Side-chain swaps in a nanobody designed against a Xanthobacter YfbU family protein

The starting design was a 114-residue nanobody (VHH) that sat across a helical face and the neighbouring loops of its target, a YfbU family protein from Xanthobacter. All structures, and all verdicts on whether a swap helped binding, were computed rather than measured.

Target sequence: MKFSPAERLIVVMLAEILEKVGGHSEIDPSFVKLAAQTNNEWAITWDNGWLSENSCDPSIVKETTDILNAWRRIEQSVNDLSKAERDDLIANVGHESWIKFDGFDGNNDDHYGVATFLVKEMNRYSEFEKRSLNSHSSTSIDRHRETLRRLRGIGHHEPLSADDLKQIFKRP

Starting nanobody: QVQLVESGGGLVQVGGSLRLSCVVSGSYDSGAETGWYRQAPGKRREMVADILVFGSIEYAGSVKGRFTISRDNAKKTSYLQMNNVKPEDTGVYYCRLWDSNRYWGQGTQVTVSS

Numbering runs sequentially along each chain, with no antibody scheme applied. The binder's CDR2 lay against target T65, L118, M122, R124 and Y125, while E33 in CDR1 paired with target R72. In CDR3, W98 rested on target R72, R73 and Q76. The framework met the target's H156–E158 loop, with binder R45 and M47 making backbone-to-backbone hydrogen bonds, and binder Y37, R96, R102 and W104 gathered around target E158. Each candidate was built on the current lead, meaning the best design up to that point.

Candidate 1. V53L lengthened a CDR2 valine that rested against target R124 and Y125. The swap was predicted to be harmless, and the starting design remained the current lead. Leucine touched the same two residues, so the extra carbon seemed to fit without adding much.

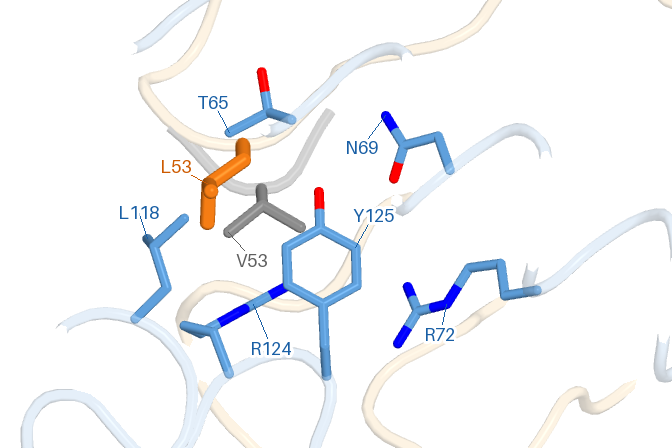
V53L near target R124 and Y125, with the old side chain in gray, the new one in orange and target residues in blue. Dashes in these pictures mark polar contacts in a single prediction; the discussion ignores those that don't recur across predictions.

Candidate 2. E33Y+F54I replaced the CDR1 glutamate, which hydrogen-bonded to target N69 and formed a salt bridge with R72, and the CDR2 phenylalanine, which lay against target T65, L118 and M122. Predicted binding was far weaker. The nanobody could not be placed reliably, leaving no new contacts to read. Losing a charge pair and an aromatic contact together may have been too much, but their shares could not be separated.

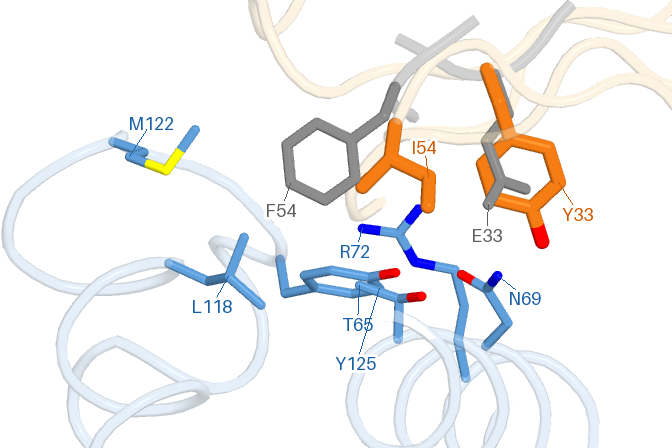
E33Y+F54I with target T65, N69, R72, L118 and M122.

Candidate 3. S56R put arginine in place of a CDR2 serine that had no consistent contact with the target. The modelled interface improved, and this became the current lead. R56 formed a salt bridge with target D66 and lay along target K62, while binder F54 lost contact with target T65. Reaching the acid probably outweighed any repulsion from the nearby lysine.

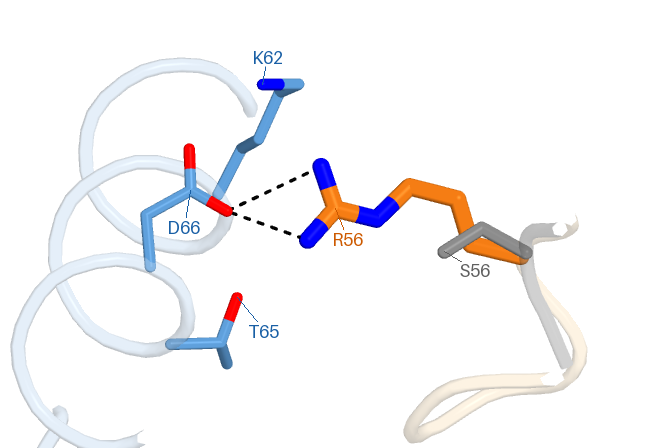
S56R with target K62, T65 and D66.

Candidate 4. W98R exchanged the CDR3 tryptophan, which in the current lead touched target R72, R73, Q76 and E158. Predicted binding was reduced. Arginine still met the first three, adding a hydrogen bond to target Q76 and a salt bridge with E158, but binder E33 lost its bridge to target R72. A broad neutral ring likely suited this arginine-rich patch better than another positive charge did.

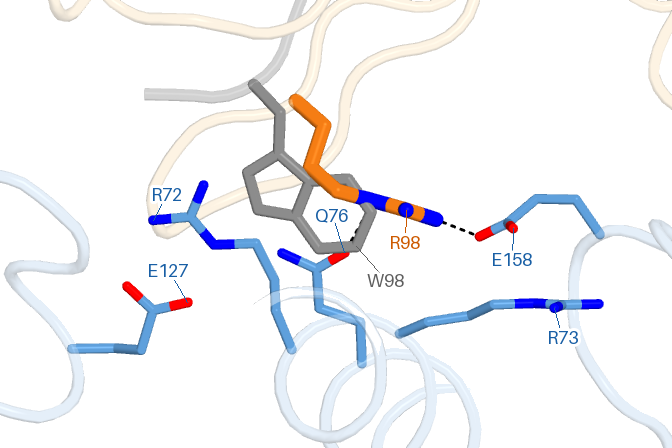
W98R among target R72, R73, Q76 and E158.

Candidate 5. R102Y altered a CDR3 arginine that leaned on target Q76 and formed salt bridges with target D80 and E158. The swap was predicted to be very harmful. Tyrosine kept the Q76 contact and hydrogen-bonded to E158, but both bridges were gone, and binder W98 and S100 lost contact with target E158 and S126, respectively. The rigid ring may have fitted this polar site poorly.

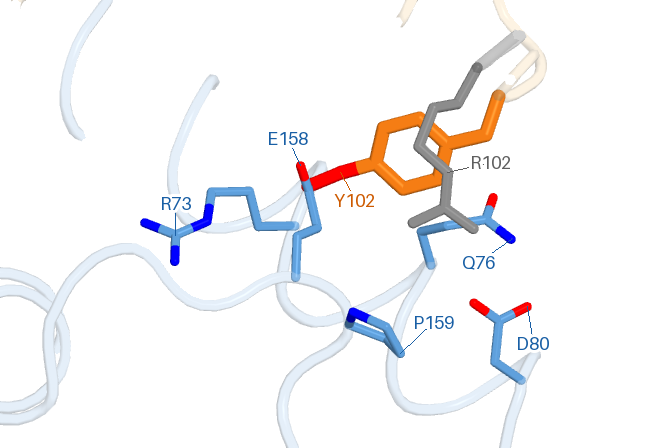
R102Y beside target Q76, D80 and E158.

Candidate 6. E33D+R102Q shortened the acid that engaged target N69 and R72, and neutralized the arginine that met target Q76, D80 and E158. Predicted binding was stronger, and both swaps were carried forward. D33 kept the salt bridge to target R72 but not the bond to N69. Q102 hydrogen-bonded to target E158, and binder R45 gained a bond to that residue's backbone. Neither swap could be credited alone, though the salt bridges from position 102 were evidently dispensable in this pairing.

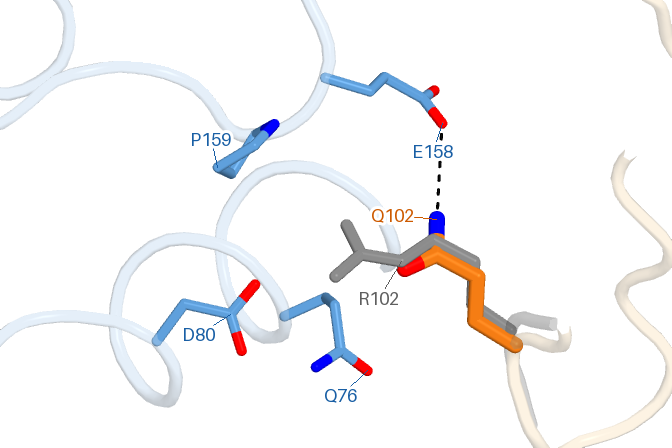
The R102Q swap with target Q76, D80, E158 and P159.

Candidate 7. G55N added a side chain to a CDR2 glycine that made no lasting contact with the target. It was predicted to be helpful and joined S56R, E33D and R102Q in the current lead. Asparagine found no stable partner on the target either, so the contacts did not explain the gain. An effect on loop shape was one possibility.

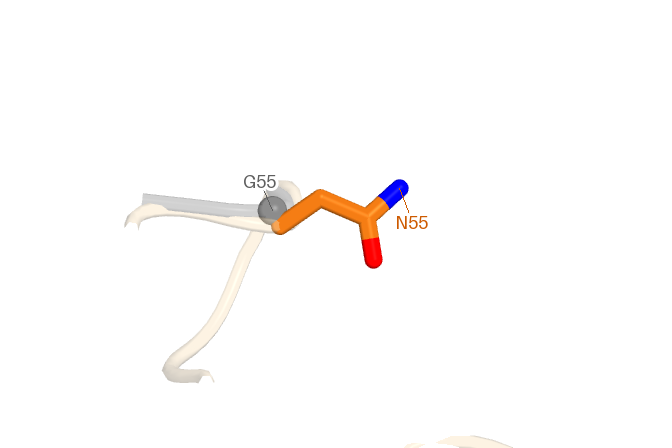
G55N, with no target residue near enough to be drawn.

Candidate 8. D50L placed a hydrophobic side chain where a CDR2 aspartate only grazed target H156. The modelled interface deteriorated sharply. Leucine did not engage the target, and the CDR3 contacts shifted: W98 left target R73 and Q76, while binder R96 gained a hydrogen bond to Q76. The aspartate may have mattered indirectly, by keeping nearby binder side chains in position.

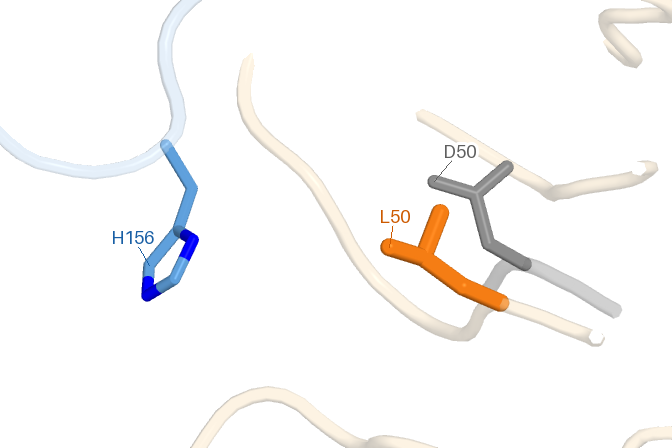
D50L with target H156.

Candidate 9. D29R+F54Y changed a CDR1 aspartate that brushed target N123, along with the phenylalanine now seated against target V61, L118 and M122. Predicted binding was weaker. R29 gained a hydrogen bond to target S126 and a salt bridge with target E129, but Y54 kept only a faint contact with V61. A hydroxyl ill suited to the hydrophobic patch was a plausible cause, although the swaps were not tested separately.

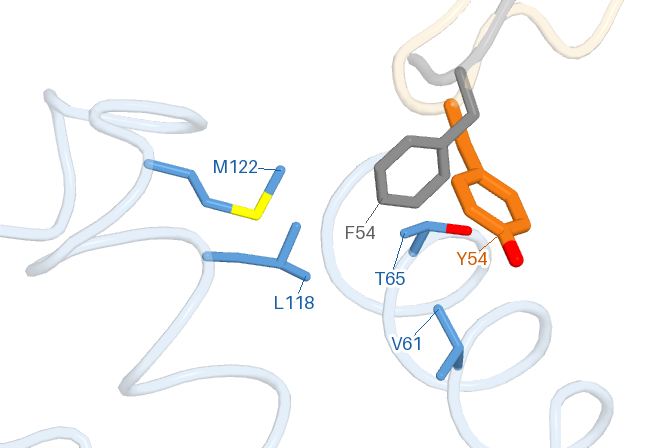
The F54Y swap with target V61, T65, L118 and M122.

Candidate 10. Q102Y replaced the glutamine, which in the current lead touched target Q76 and hydrogen-bonded to E158. Predicted binding was greatly reduced. Tyrosine made the same kinds of contact with both residues, leaving the drop unexplained by contacts alone. Since tyrosine had now fared badly against both arginine and glutamine, its bulk or shape seemed a likelier problem than lost charge.

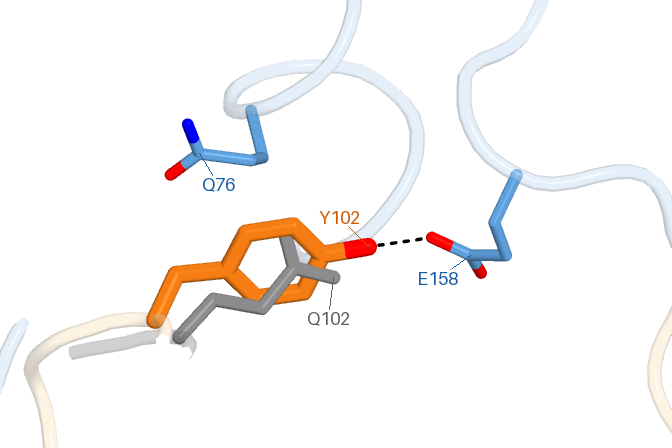
Q102Y beside target Q76 and E158.

Candidate 11. V53L was tried on the current lead, where the valine lay against target T65. Predicted binding was essentially unchanged, and valine stayed. Leucine reached target R124 and Y125 instead, apparently trading one modest contact surface for another of similar worth.

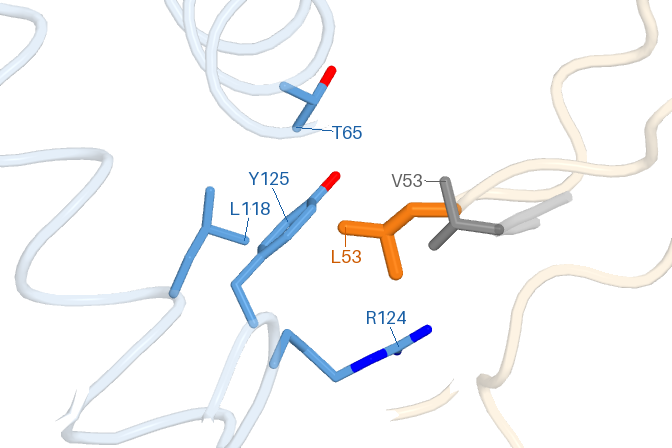
V53L with target T65, L118, R124 and Y125.

Candidate 12. F54S put a small polar residue in place of the ring that met target V61, L118 and M122. The swap was predicted to be harmful. Serine only skimmed target T65, binder V53 shifted to target Y125, and binder D33 lost its salt bridge to target R72. This single swap suggested that the patch was best covered by a large nonpolar side chain.

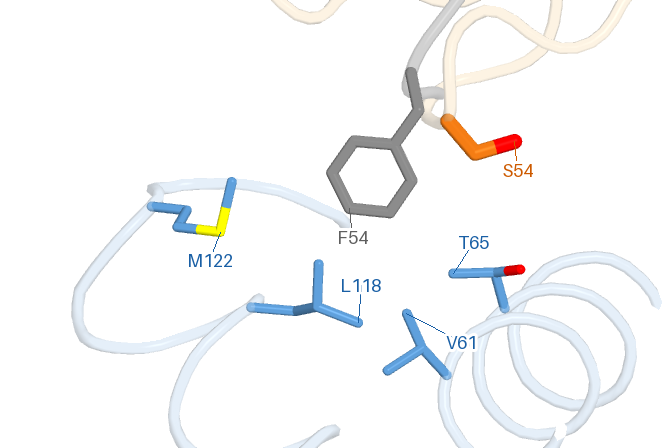
F54S facing target V61, T65, L118 and M122.

Candidate 13. R96M+W98D changed two CDR3 residues, the arginine paired with target E158 and the tryptophan lying across target R72, R73 and Q76. Predicted binding was much weaker. No dependable arrangement of the complex emerged. An aspartate near the target's arginines might look complementary, but it presumably could not offset the combined loss of a salt bridge and a broad ring.

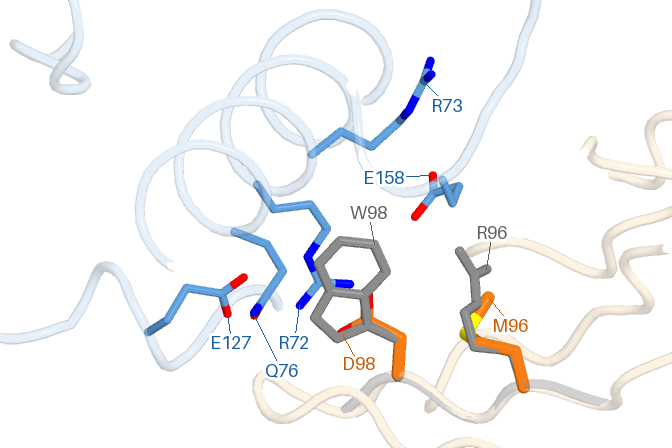
R96M+W98D laid onto the earlier design's pose, with target R72, R73, Q76 and E158.

Candidate 14. D99T swapped a CDR3 aspartate whose backbone hydrogen-bonded to target R72. The modelled interface held about level, and the swap was not kept. Threonine made the same bond, probably because a main-chain contact depends little on the side chain attached.

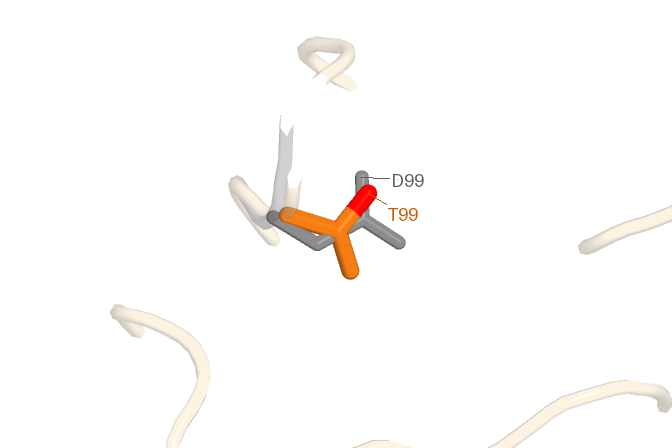
D99T, with no target residue close enough to appear.

Candidate 15. D29P introduced proline at the CDR1 position that lightly touched target N123. It was predicted to be harmless, leaving the current lead as it was. Proline had no regular contact with the target, and binder Q102 slipped off target Q76. The aspartate appeared to contribute little at this edge of the interface.

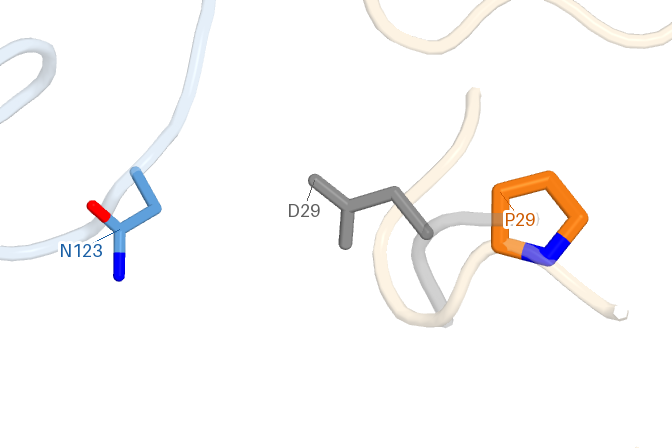
D29P near target N123.

Candidate 16. R56Y replaced the arginine that lay along target K62, hydrogen-bonded to T65 and paired with D66. Predicted binding stayed about the same, and arginine was retained. Tyrosine kept only the K62 contact, while binder F54 traded target V61 for T65. Relief from like-charge repulsion may have balanced the lost polar bonds, suggesting that reach mattered here as well as charge.

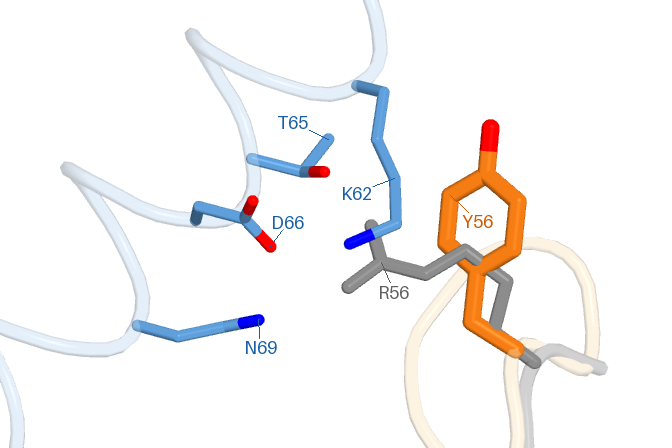
R56Y with target K62, T65, D66 and N69.

Candidate 17. Q102I put a branched nonpolar residue in place of the glutamine that touched target Q76 and bonded to E158. The modelled interface deteriorated. Isoleucine still rested on Q76, but its side chain could offer E158 no hydrogen bond, which likely accounted for the loss.

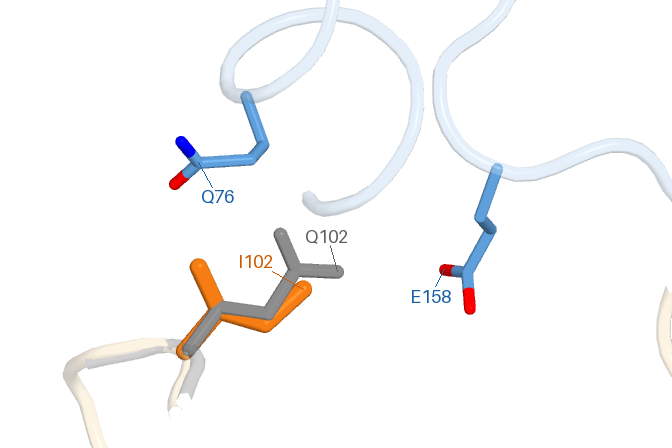
Q102I next to target Q76 and E158.

Candidate 18. D33Y exchanged the CDR1 aspartate that formed a salt bridge with target R72. The swap was predicted to be strongly harmful. Tyrosine hydrogen-bonded to target N69 and Y125, but the bridge vanished, binder W98 lost target R73 and Q76, and binder F54 lost target V61. The large neutral ring probably both removed a useful charge pair and unsettled the packing on either side.

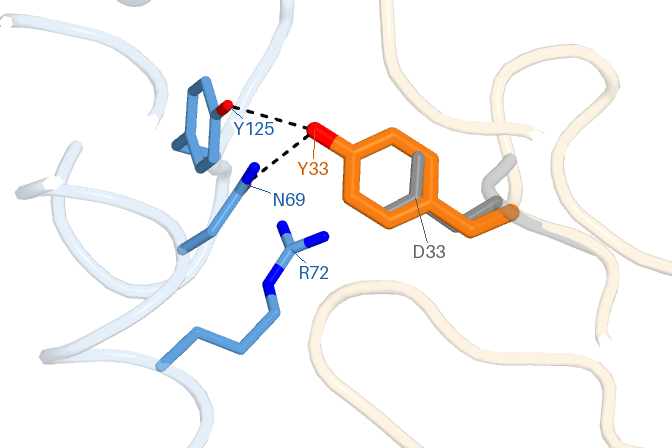
D33Y among target N69, R72 and Y125.

The best design overall was candidate 7, carrying E33D+G55N+S56R+R102Q. Its predicted binding was far stronger than that of the starting design, and its interface was modelled with confidence.

Final nanobody: QVQLVESGGGLVQVGGSLRLSCVVSGSYDSGADTGWYRQAPGKRREMVADILVFNRIEYAGSVKGRFTISRDNAKKTSYLQMNNVKPEDTGVYYCRLWDSNQYWGQGTQVTVSS

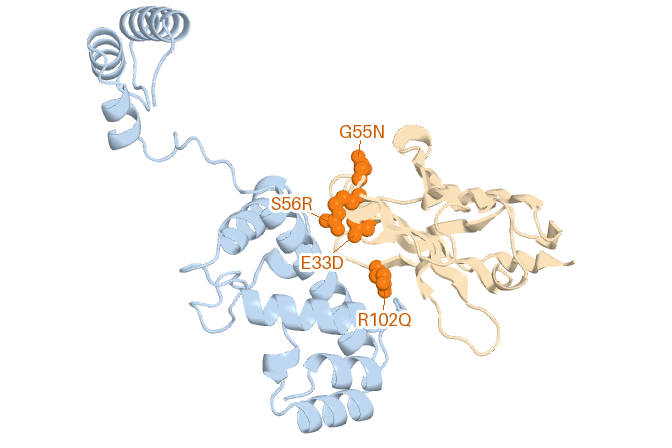
The whole final complex, with the target in pale blue, the binder in pale orange and the side chains of E33D+G55N+S56R+R102Q as orange spheres.

For this target, the predictions favored an acid at binder position 33 facing target R72, phenylalanine at 54 on the target's V61, L118 and M122 patch, and tryptophan at 98 across target R72, R73 and Q76. Around target E158, they favored a flexible hydrogen-bond donor at binder position 102, with glutamine doing best when paired with D33. Binder R96 and the framework residues Y37, R44, R45, M47 and W104 also held that target loop, though none was tested alone. In CDR2, a long side chain at 56, arginine or tyrosine, was favored, as were D50 and N55 despite little or no direct contact. Binder positions 29, 53 and 99 tolerated the single swaps tried.

The predictions argued against tyrosine at binder positions 33 and 102, isoleucine at 102, leucine at 50, serine at 54 and arginine at 98, and less certainly against tyrosine at 54. New hydrogen bonds did not make up for disturbing the charge pair at target R72 and the aromatic contacts around it.